Side-chain substitutions in a minibinder against NADH-quinone oxidoreductase subunit E

A phenylalanine on a helix, one turn past a glycine, was the landmark of this site on NADH-quinone oxidoreductase subunit E from Buchnera aphidicola subsp. Acyrthosiphon pisum. The site also included acidic side chains and a hydrophobic patch. All structures and effects on binding described here were computed, not measured.

Target sequence: MQEISIKFKLTNEEINAIENQKKYYEDFRAISIEALKIVQKKRGWVSDQAIYAIAEILHINPSDVEGVATFYSQIFRKPVGRNIIRYCDSVVCFLTGYKRIQIALENYLKIKIGETTKDDRFTLLPVCCLGNCDKGPTIMINEDTYSVLTPESIPSLLESYK

Starting 87-residue minibinder: SSKAYNLEQMEIVIEWLIYQIKQNDKYSDYIIKRHNDKKNKKRIRKIYRRWLRRMLRADLRRLLRYFKKRKNKVMIKFVKELIYLLQ

The predicted pose of the binder on its target:
């Protein structure tokens, strides 16, 4: 087996954008979030090598950069599907039984939370409050918000997403 | 009864809090192990718990609004006490 070693590098565009963010933030959390977003916008997700590259630019521990990436679910630490399903796991949603919607999603998609379907069509992620928790079960697919869902409505809703 | 309903709701909220704390500690421990950064364990756990407290308080304020709309005085008092304890 032949091993191929390619040194990971951020583009000059990414580096300059991250460096520019350092002017506006003293808090490593805020700087890290912006750096992670810059890389994710260009690459689709943030690899381990990108974590170390960001940490080097920001002069902070890689564990602190990864800590930010892991804490904030909007940062993808692995490749994601073409469509992102976000379901609410806030305390109001927890009380009102969103579990039935979560189960319907997992059963239809044949995946668990945090996973991507084998055809790369969907990724299922938890999010905090979508702003509609007190009106009934809510999910977000890409930029589209859907409220007052039932388990029975899930198959037809998802079929409209390629 | 409304007393039994309120006790059940309190139990669910406490379960949710415990779950969130356990997950947060698990994630911070994973990061410390992955980067072999044991010297920063206490600092990283403290930072993660601070971020979690801010997020939980925000979420509990939404829960407070939920019970205020329903005029449930017992649950309103309970949620207010949780928010105070998480300062």

Two binder helices formed most of the interface. On the first, Ile12, Val13 and Trp16 covered the patch made by target Val91, Phe94 and Leu95, while Ile31, Arg34 and His35 gathered around target Glu66. On the second, Tyr48 and Trp51 met the landmark, target Phe71, and Asp59, Leu63 and Tyr66 lay along the patch. Each mutant was made from and compared with the template, meaning the best design so far. Residues belong to the binder unless labelled as the target's.

His35Tyr, near the end of the first helix, left predicted affinity about the same. Histidine had hydrogen-bonded to target Tyr52 and Glu66. Tyrosine lay against much the same surface and reached target Met1, but kept only the bond to the glutamate, which also lost its salt bridge with Arg34. The starting design remained the template.

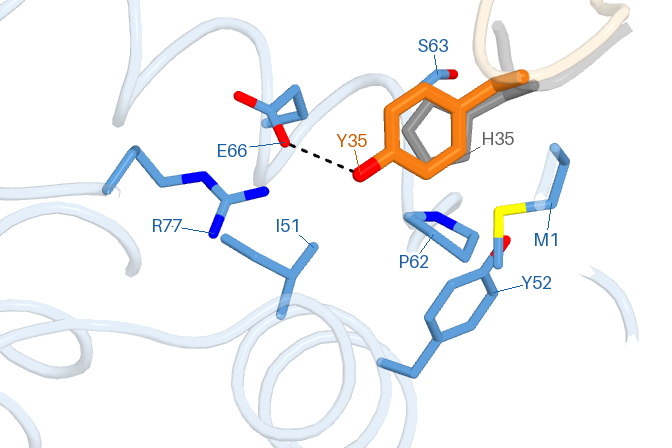
His35Tyr, with the old side chain gray, the new one orange, and target residues including Tyr52 and Glu66 blue. These views use one predicted model apiece and draw its polar contacts as dashes; only those that persist from model to model count as bonds in the text.

Trp51Arg, in the second helix, was computed to be slightly unfavorable. The indole had rested against target Phe28, Arg29, Val68 and Phe71. Arginine retained the packing on target Phe71 but put a positive charge near target Arg29. Reduced nonpolar contact and charge repulsion were both plausible costs.

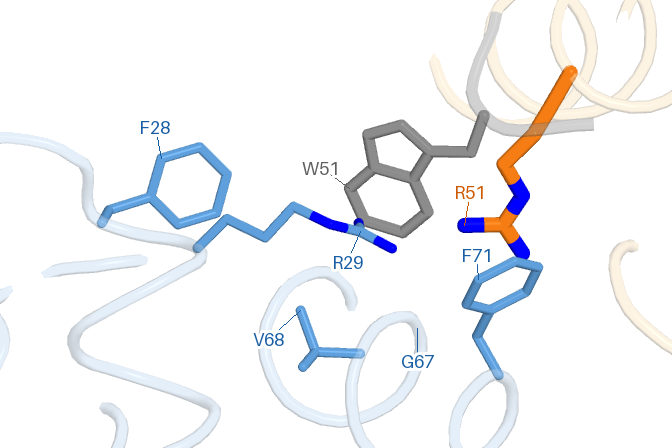
Trp51Arg among target Phe28, Arg29, Val68 and Phe71.

Met55Leu, a turn further along, made no real difference to predicted binding. Methionine had only grazed target Phe71, and leucine settled against it more fully, while elsewhere Arg34 lost its salt bridge to target Glu66. The substitution was not kept.

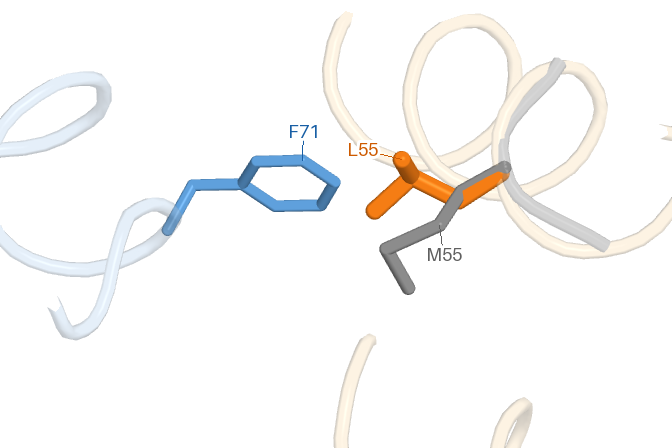
Met55Leu beside target Phe71.

Val13Ile with Arg34Lys, both in the first helix, gave a poorer predicted binder. Lysine preserved the salt bridges to target Asp48 and Glu66. Isoleucine kept valine's contact with target Leu95 but not with target Val91, and nearby Trp16 lost its hydrogen bond to the backbone of target Asp89. The extra carbon may have disturbed a close fit, although this pair alone could not assign the blame.

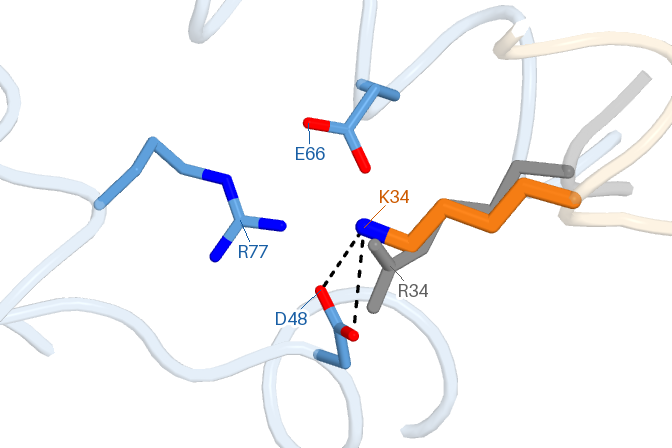
Arg34Lys with target Asp48, Glu66 and Arg77.

Asp59Thr, in the second helix, brought a large predicted loss. Aspartate had sat against target Ser90 and Val91 and hydrogen-bonded to that valine's backbone. Threonine hardly reached either, and the Trp16 bond to target Asp89 disappeared too. A carboxylate is a good acceptor for a backbone NH, and the shorter, branched threonine probably could not supply the same anchor.

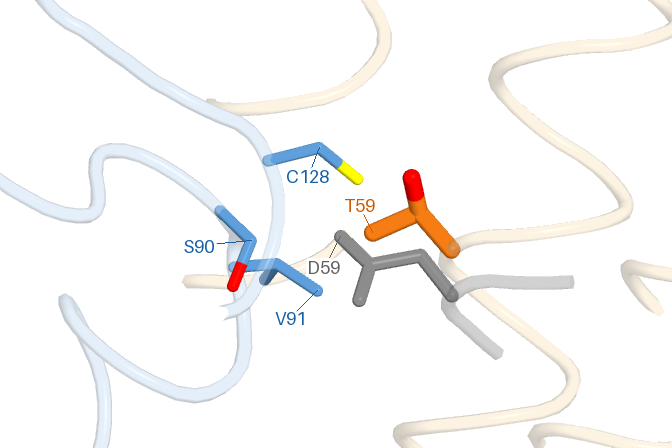
Asp59Thr near target Ser90, Val91 and Cys128.

Ile47Asn with Tyr66Trp, both in the second helix, was predicted to boost binding slightly. Asparagine largely gave up isoleucine's contact with target Phe28. Tryptophan lay on target Val92 and Asp134 as tyrosine had, though without the contact to target Thr96, and Trp51 picked up target Gly67. These contacts did not clearly explain the gain or single out either substitution. The double mutant became the template.

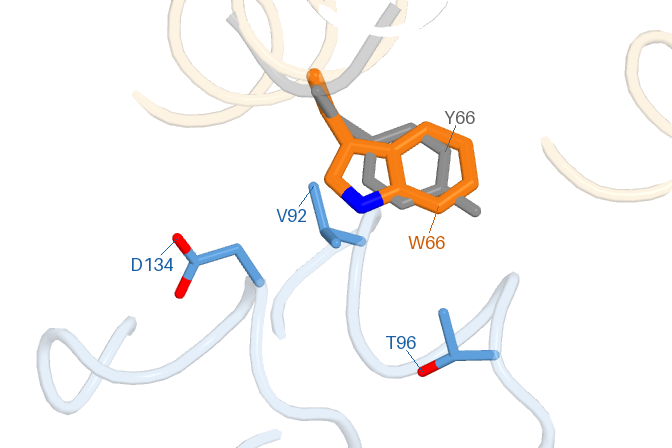
Tyr66Trp with target Val92, Thr96 and Asp134.

When His35Tyr and Trp51Arg were combined on this template, predicted affinity decreased. Tyrosine hydrogen-bonded to target Glu66 and Arg77 but gave up the bond to target Tyr52. Arginine again shed most of the indole's packing and sat near target Arg29. The earlier single mutants made arginine the likelier culprit, though the loss was larger here and the background differed.

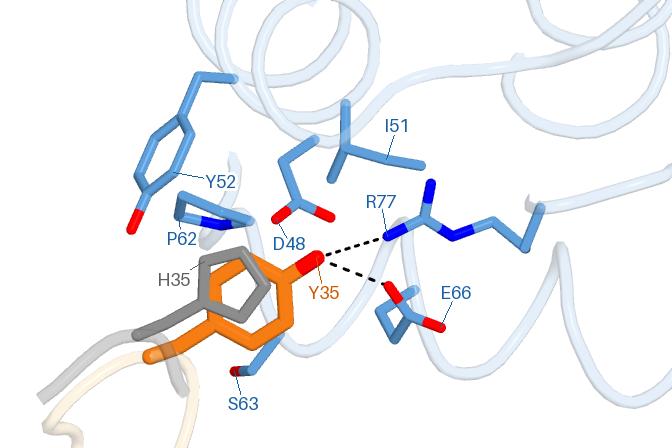
His35Tyr among target Ile51, Tyr52, Glu66 and Arg77.

Ile31Val, in the first helix, was computed to be favorable. Despite being smaller, valine kept the contacts with target Ser63, Glu66 and Gly67 and added target Thr70, which Tyr30 now touched as well. A glycine lets another helix approach closely, so trimming the side chain opposite it may have improved the fit. Val31 was carried forward.

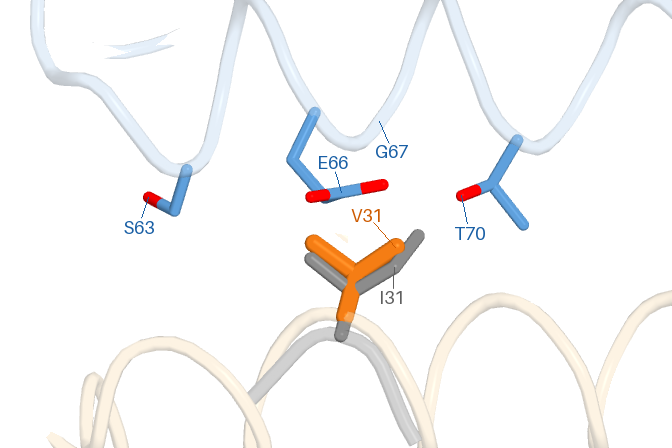
Ile31Val facing target Ser63, Glu66, Gly67 and Thr70.

Ala4Lys in the first helix, paired with Met55Ala in the second, was predicted to be about neutral. Neither position held a consistent target contact before or after, which fitted the earlier tolerance of leucine at position 55. The template was unchanged.

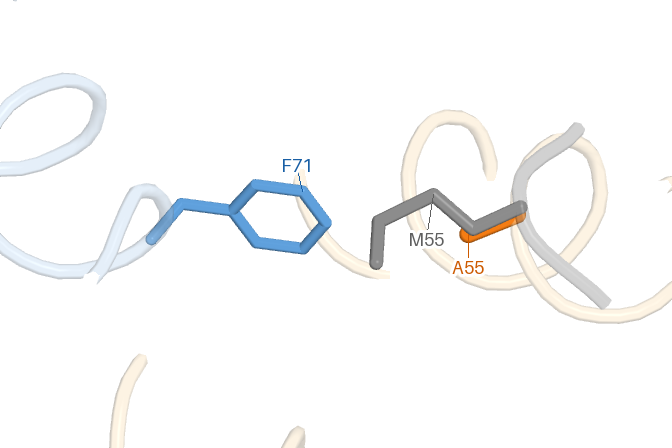
Met55Ala with target Phe71.

Arg34Lys on its own left predicted affinity essentially level and was not adopted. Lysine kept the salt bridge to target Asp48, merely touched target Glu66 where arginine had formed another, and remained near the like charge of target Arg77. This suggested that Val13Ile had been the costly half of the earlier pair, although the template had since changed.

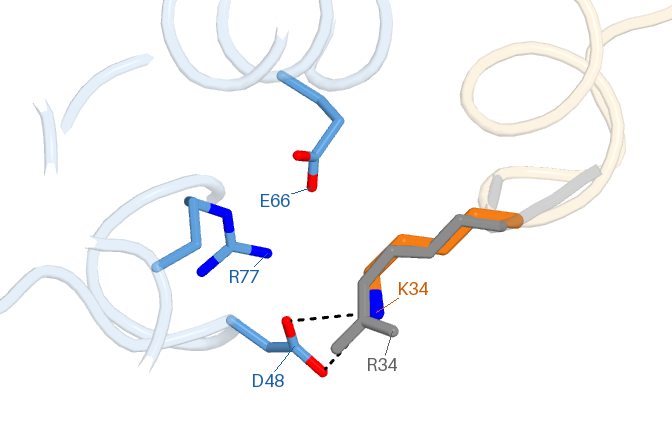
Arg34Lys near target Asp48, Glu66 and Arg77.

Trp66His produced neither a predicted gain nor a loss. The smaller ring stayed on target Val92, let go of target Thr96 and hydrogen-bonded to target Asp134, which also gained a salt bridge from Arg70. Polar contacts apparently made up for reduced packing at this edge of the patch. The template kept tryptophan.

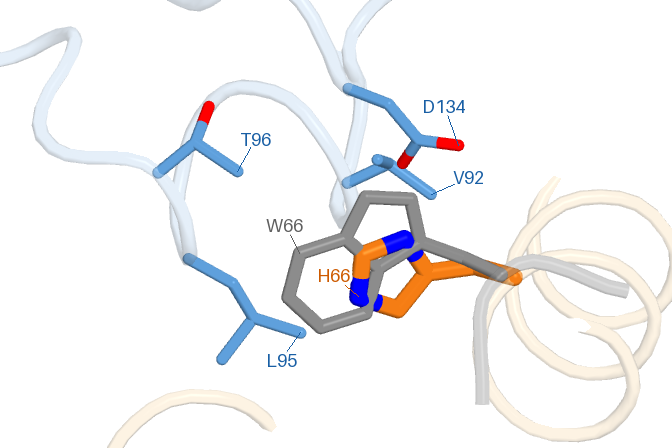
Trp66His with target Val92, Leu95, Thr96 and Asp134.

Glu15Phe with Tyr30Lys, both in the first helix, was predicted to diminish binding. Phenylalanine reached target Phe94 where glutamate had made no lasting contact, but lysine abandoned tyrosine's place on target Thr70. The salt bridge from Arg34 to target Glu66 also went. The losses seemed to outweigh the new aromatic contact, though neither substitution was tested alone.

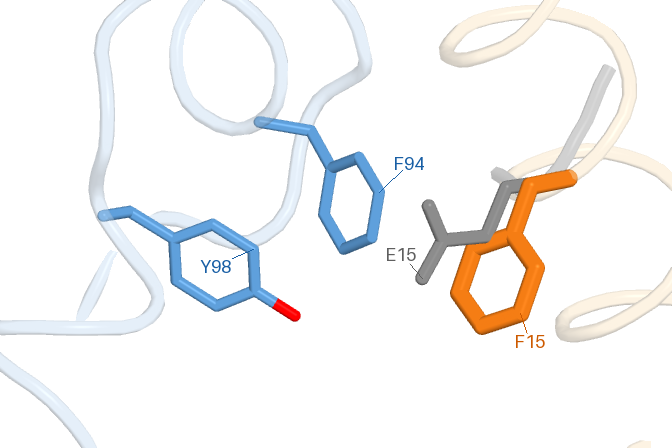
Glu15Phe near target Phe94 and Tyr98.

With Arg43His and Asn47Leu, early in the second helix, predicted binding scarcely moved. Histidine replaced the salt bridge to target Asp64 with a hydrogen bond, and leucine restored nonpolar contact with target Phe28. The effects may have cancelled, or both may have been small. Neither substitution was retained.

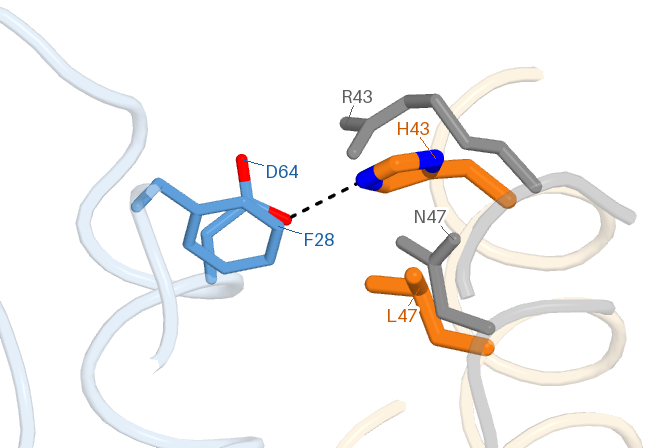
Asn47Leu and Arg43His with target Phe28 and Asp64.

Trp16Tyr, in the first helix, gave a comparable predicted binder. Tyrosine reproduced both the hydrogen bond to the backbone of target Asp89 and the packing on target Ser90, Val91 and Phe94. Both side chains combine an aromatic face with a hydrogen-bond donor, which was probably what this spot required. Trp16 stayed.

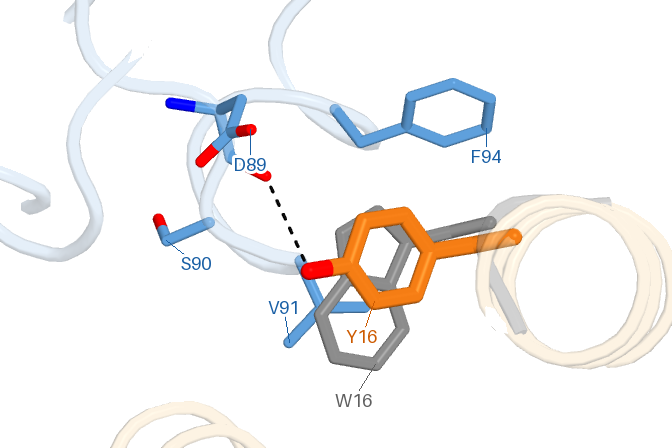
Trp16Tyr among target Asp89, Ser90, Val91 and Phe94.

His35Arg was computed to be roughly neutral and was set aside. Arginine kept the hydrogen bond to target Tyr52 and formed salt bridges with target Asp48 and Glu66. However, it also approached target Arg77, and Arg34 lost its own bridge to the glutamate. The neighboring binder arginines may simply have competed for the same acids.

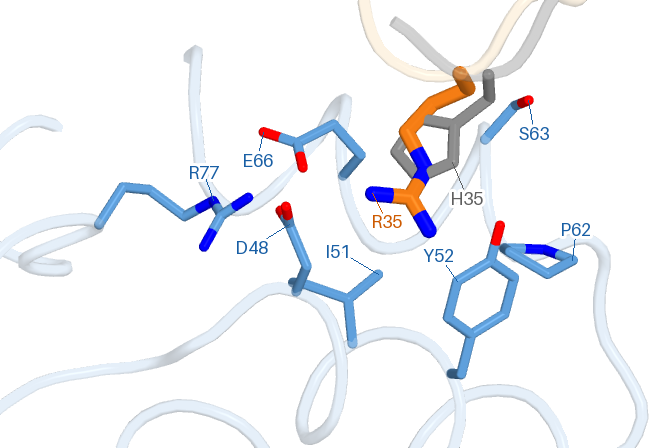
His35Arg with target Asp48, Tyr52, Glu66 and Arg77.

Leu63Gly, in the second helix, increased predicted affinity. Leucine had covered target Val91, Val92 and Leu95, whereas glycine only brushed the valines. Over on the first helix, Tyr19 gained a hydrogen bond to target Asp89 and packing against target Asp89 and Phe94. Glycine usually costs both contact and helix stability, so the benefit was presumably indirect, perhaps because removing bulk let the binder settle differently on the patch. This mutant became the template.

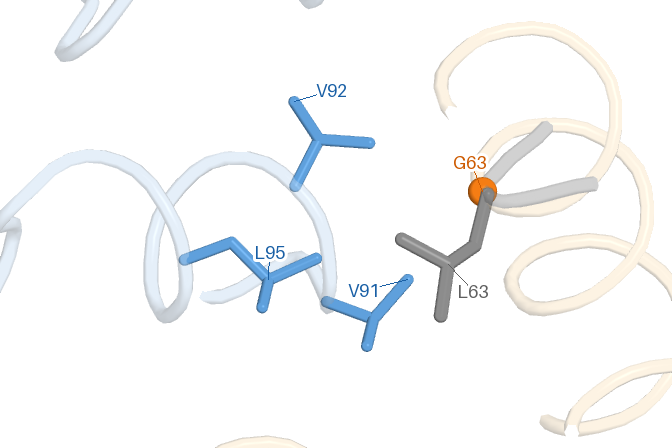
Leu63Gly opposite target Val91, Val92 and Leu95.

Tyr30Asn in the first helix and Ile44Gln in the second together gave a predicted loss. Glutamine hydrogen-bonded to target Ser63 and Asp64, which isoleucine had scarcely reached. Asparagine, however, lost tyrosine's contact with target Thr70, and Trp51 came off target Phe28. Both mutants that removed Tyr30 had now fared worse, suggesting that its ring mattered, though each carried another substitution.

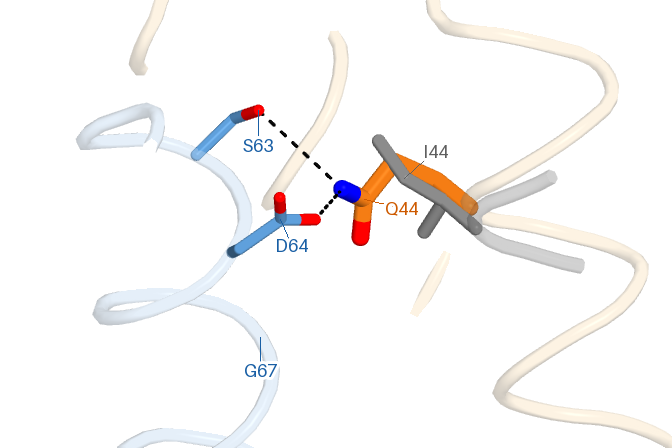
Ile44Gln beside target Ser63, Asp64 and Gly67.

Ile44His alone had little effect on predicted affinity and was not kept. Histidine lay against target Ser63 and Asp64 and hydrogen-bonded to the serine, while Tyr19 lost its bond to target Asp89. A polar residue was therefore tolerable here, which added to the suspicion on Tyr30Asn in the preceding pair.

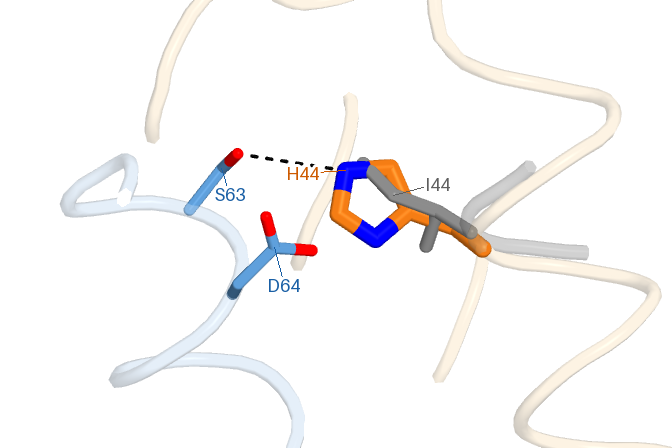
Ile44His beside target Ser63 and Asp64.

The best design overall carried Ile31Val, Ile47Asn, Leu63Gly and Tyr66Trp. It was a far better predicted binder than the start, and its interface was modelled with confidence.

Final sequence: SSKAYNLEQMEIVIEWLIYQIKQNDKYSDYVIKRHNDKKNKKRIRKNYRRWLRRMLRADLRRGLRWFKKRKNKVMIKFVKELIYLLQ

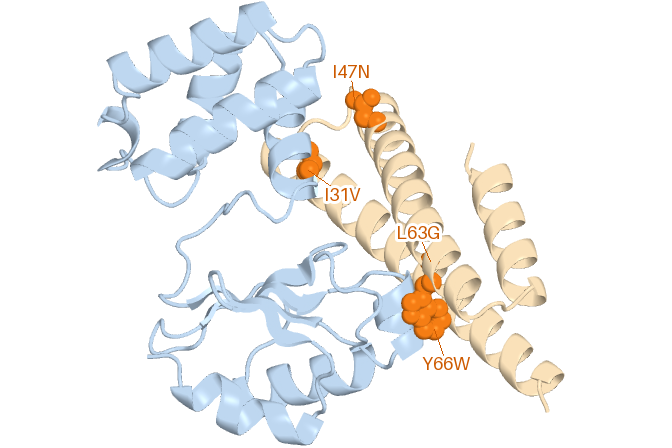
The whole final complex, with the target pale blue, the binder pale orange and the side chains that differ from the start shown as orange spheres.

At the patch around target Val91, Phe94 and Leu95, the predictions favored nonpolar cover combined with hydrogen bonds to the target backbone. That meant aspartate at binder position 59, an aromatic donor such as tryptophan or tyrosine at 16, and probably valine over isoleucine at 13. Glycine was preferred to leucine at 63, with Tyr19 reaching target Asp89, and position 66 accepted tryptophan or histidine.

Around target Gly67, Thr70 and Phe71, they favored a compact valine at binder position 31, a broad tryptophan at 51 and probably tyrosine at 30. The nearby target acids were served about equally by arginine or lysine at 34 and by histidine, tyrosine or arginine at 35, while positions 4, 44 and 55 tolerated change. The things to avoid, by these predictions, were losing the backbone anchor at 59, replacing the ring at 51 with a positive charge beside target Arg29, and assuming that a larger side chain or an added hydrogen bond would improve the fit.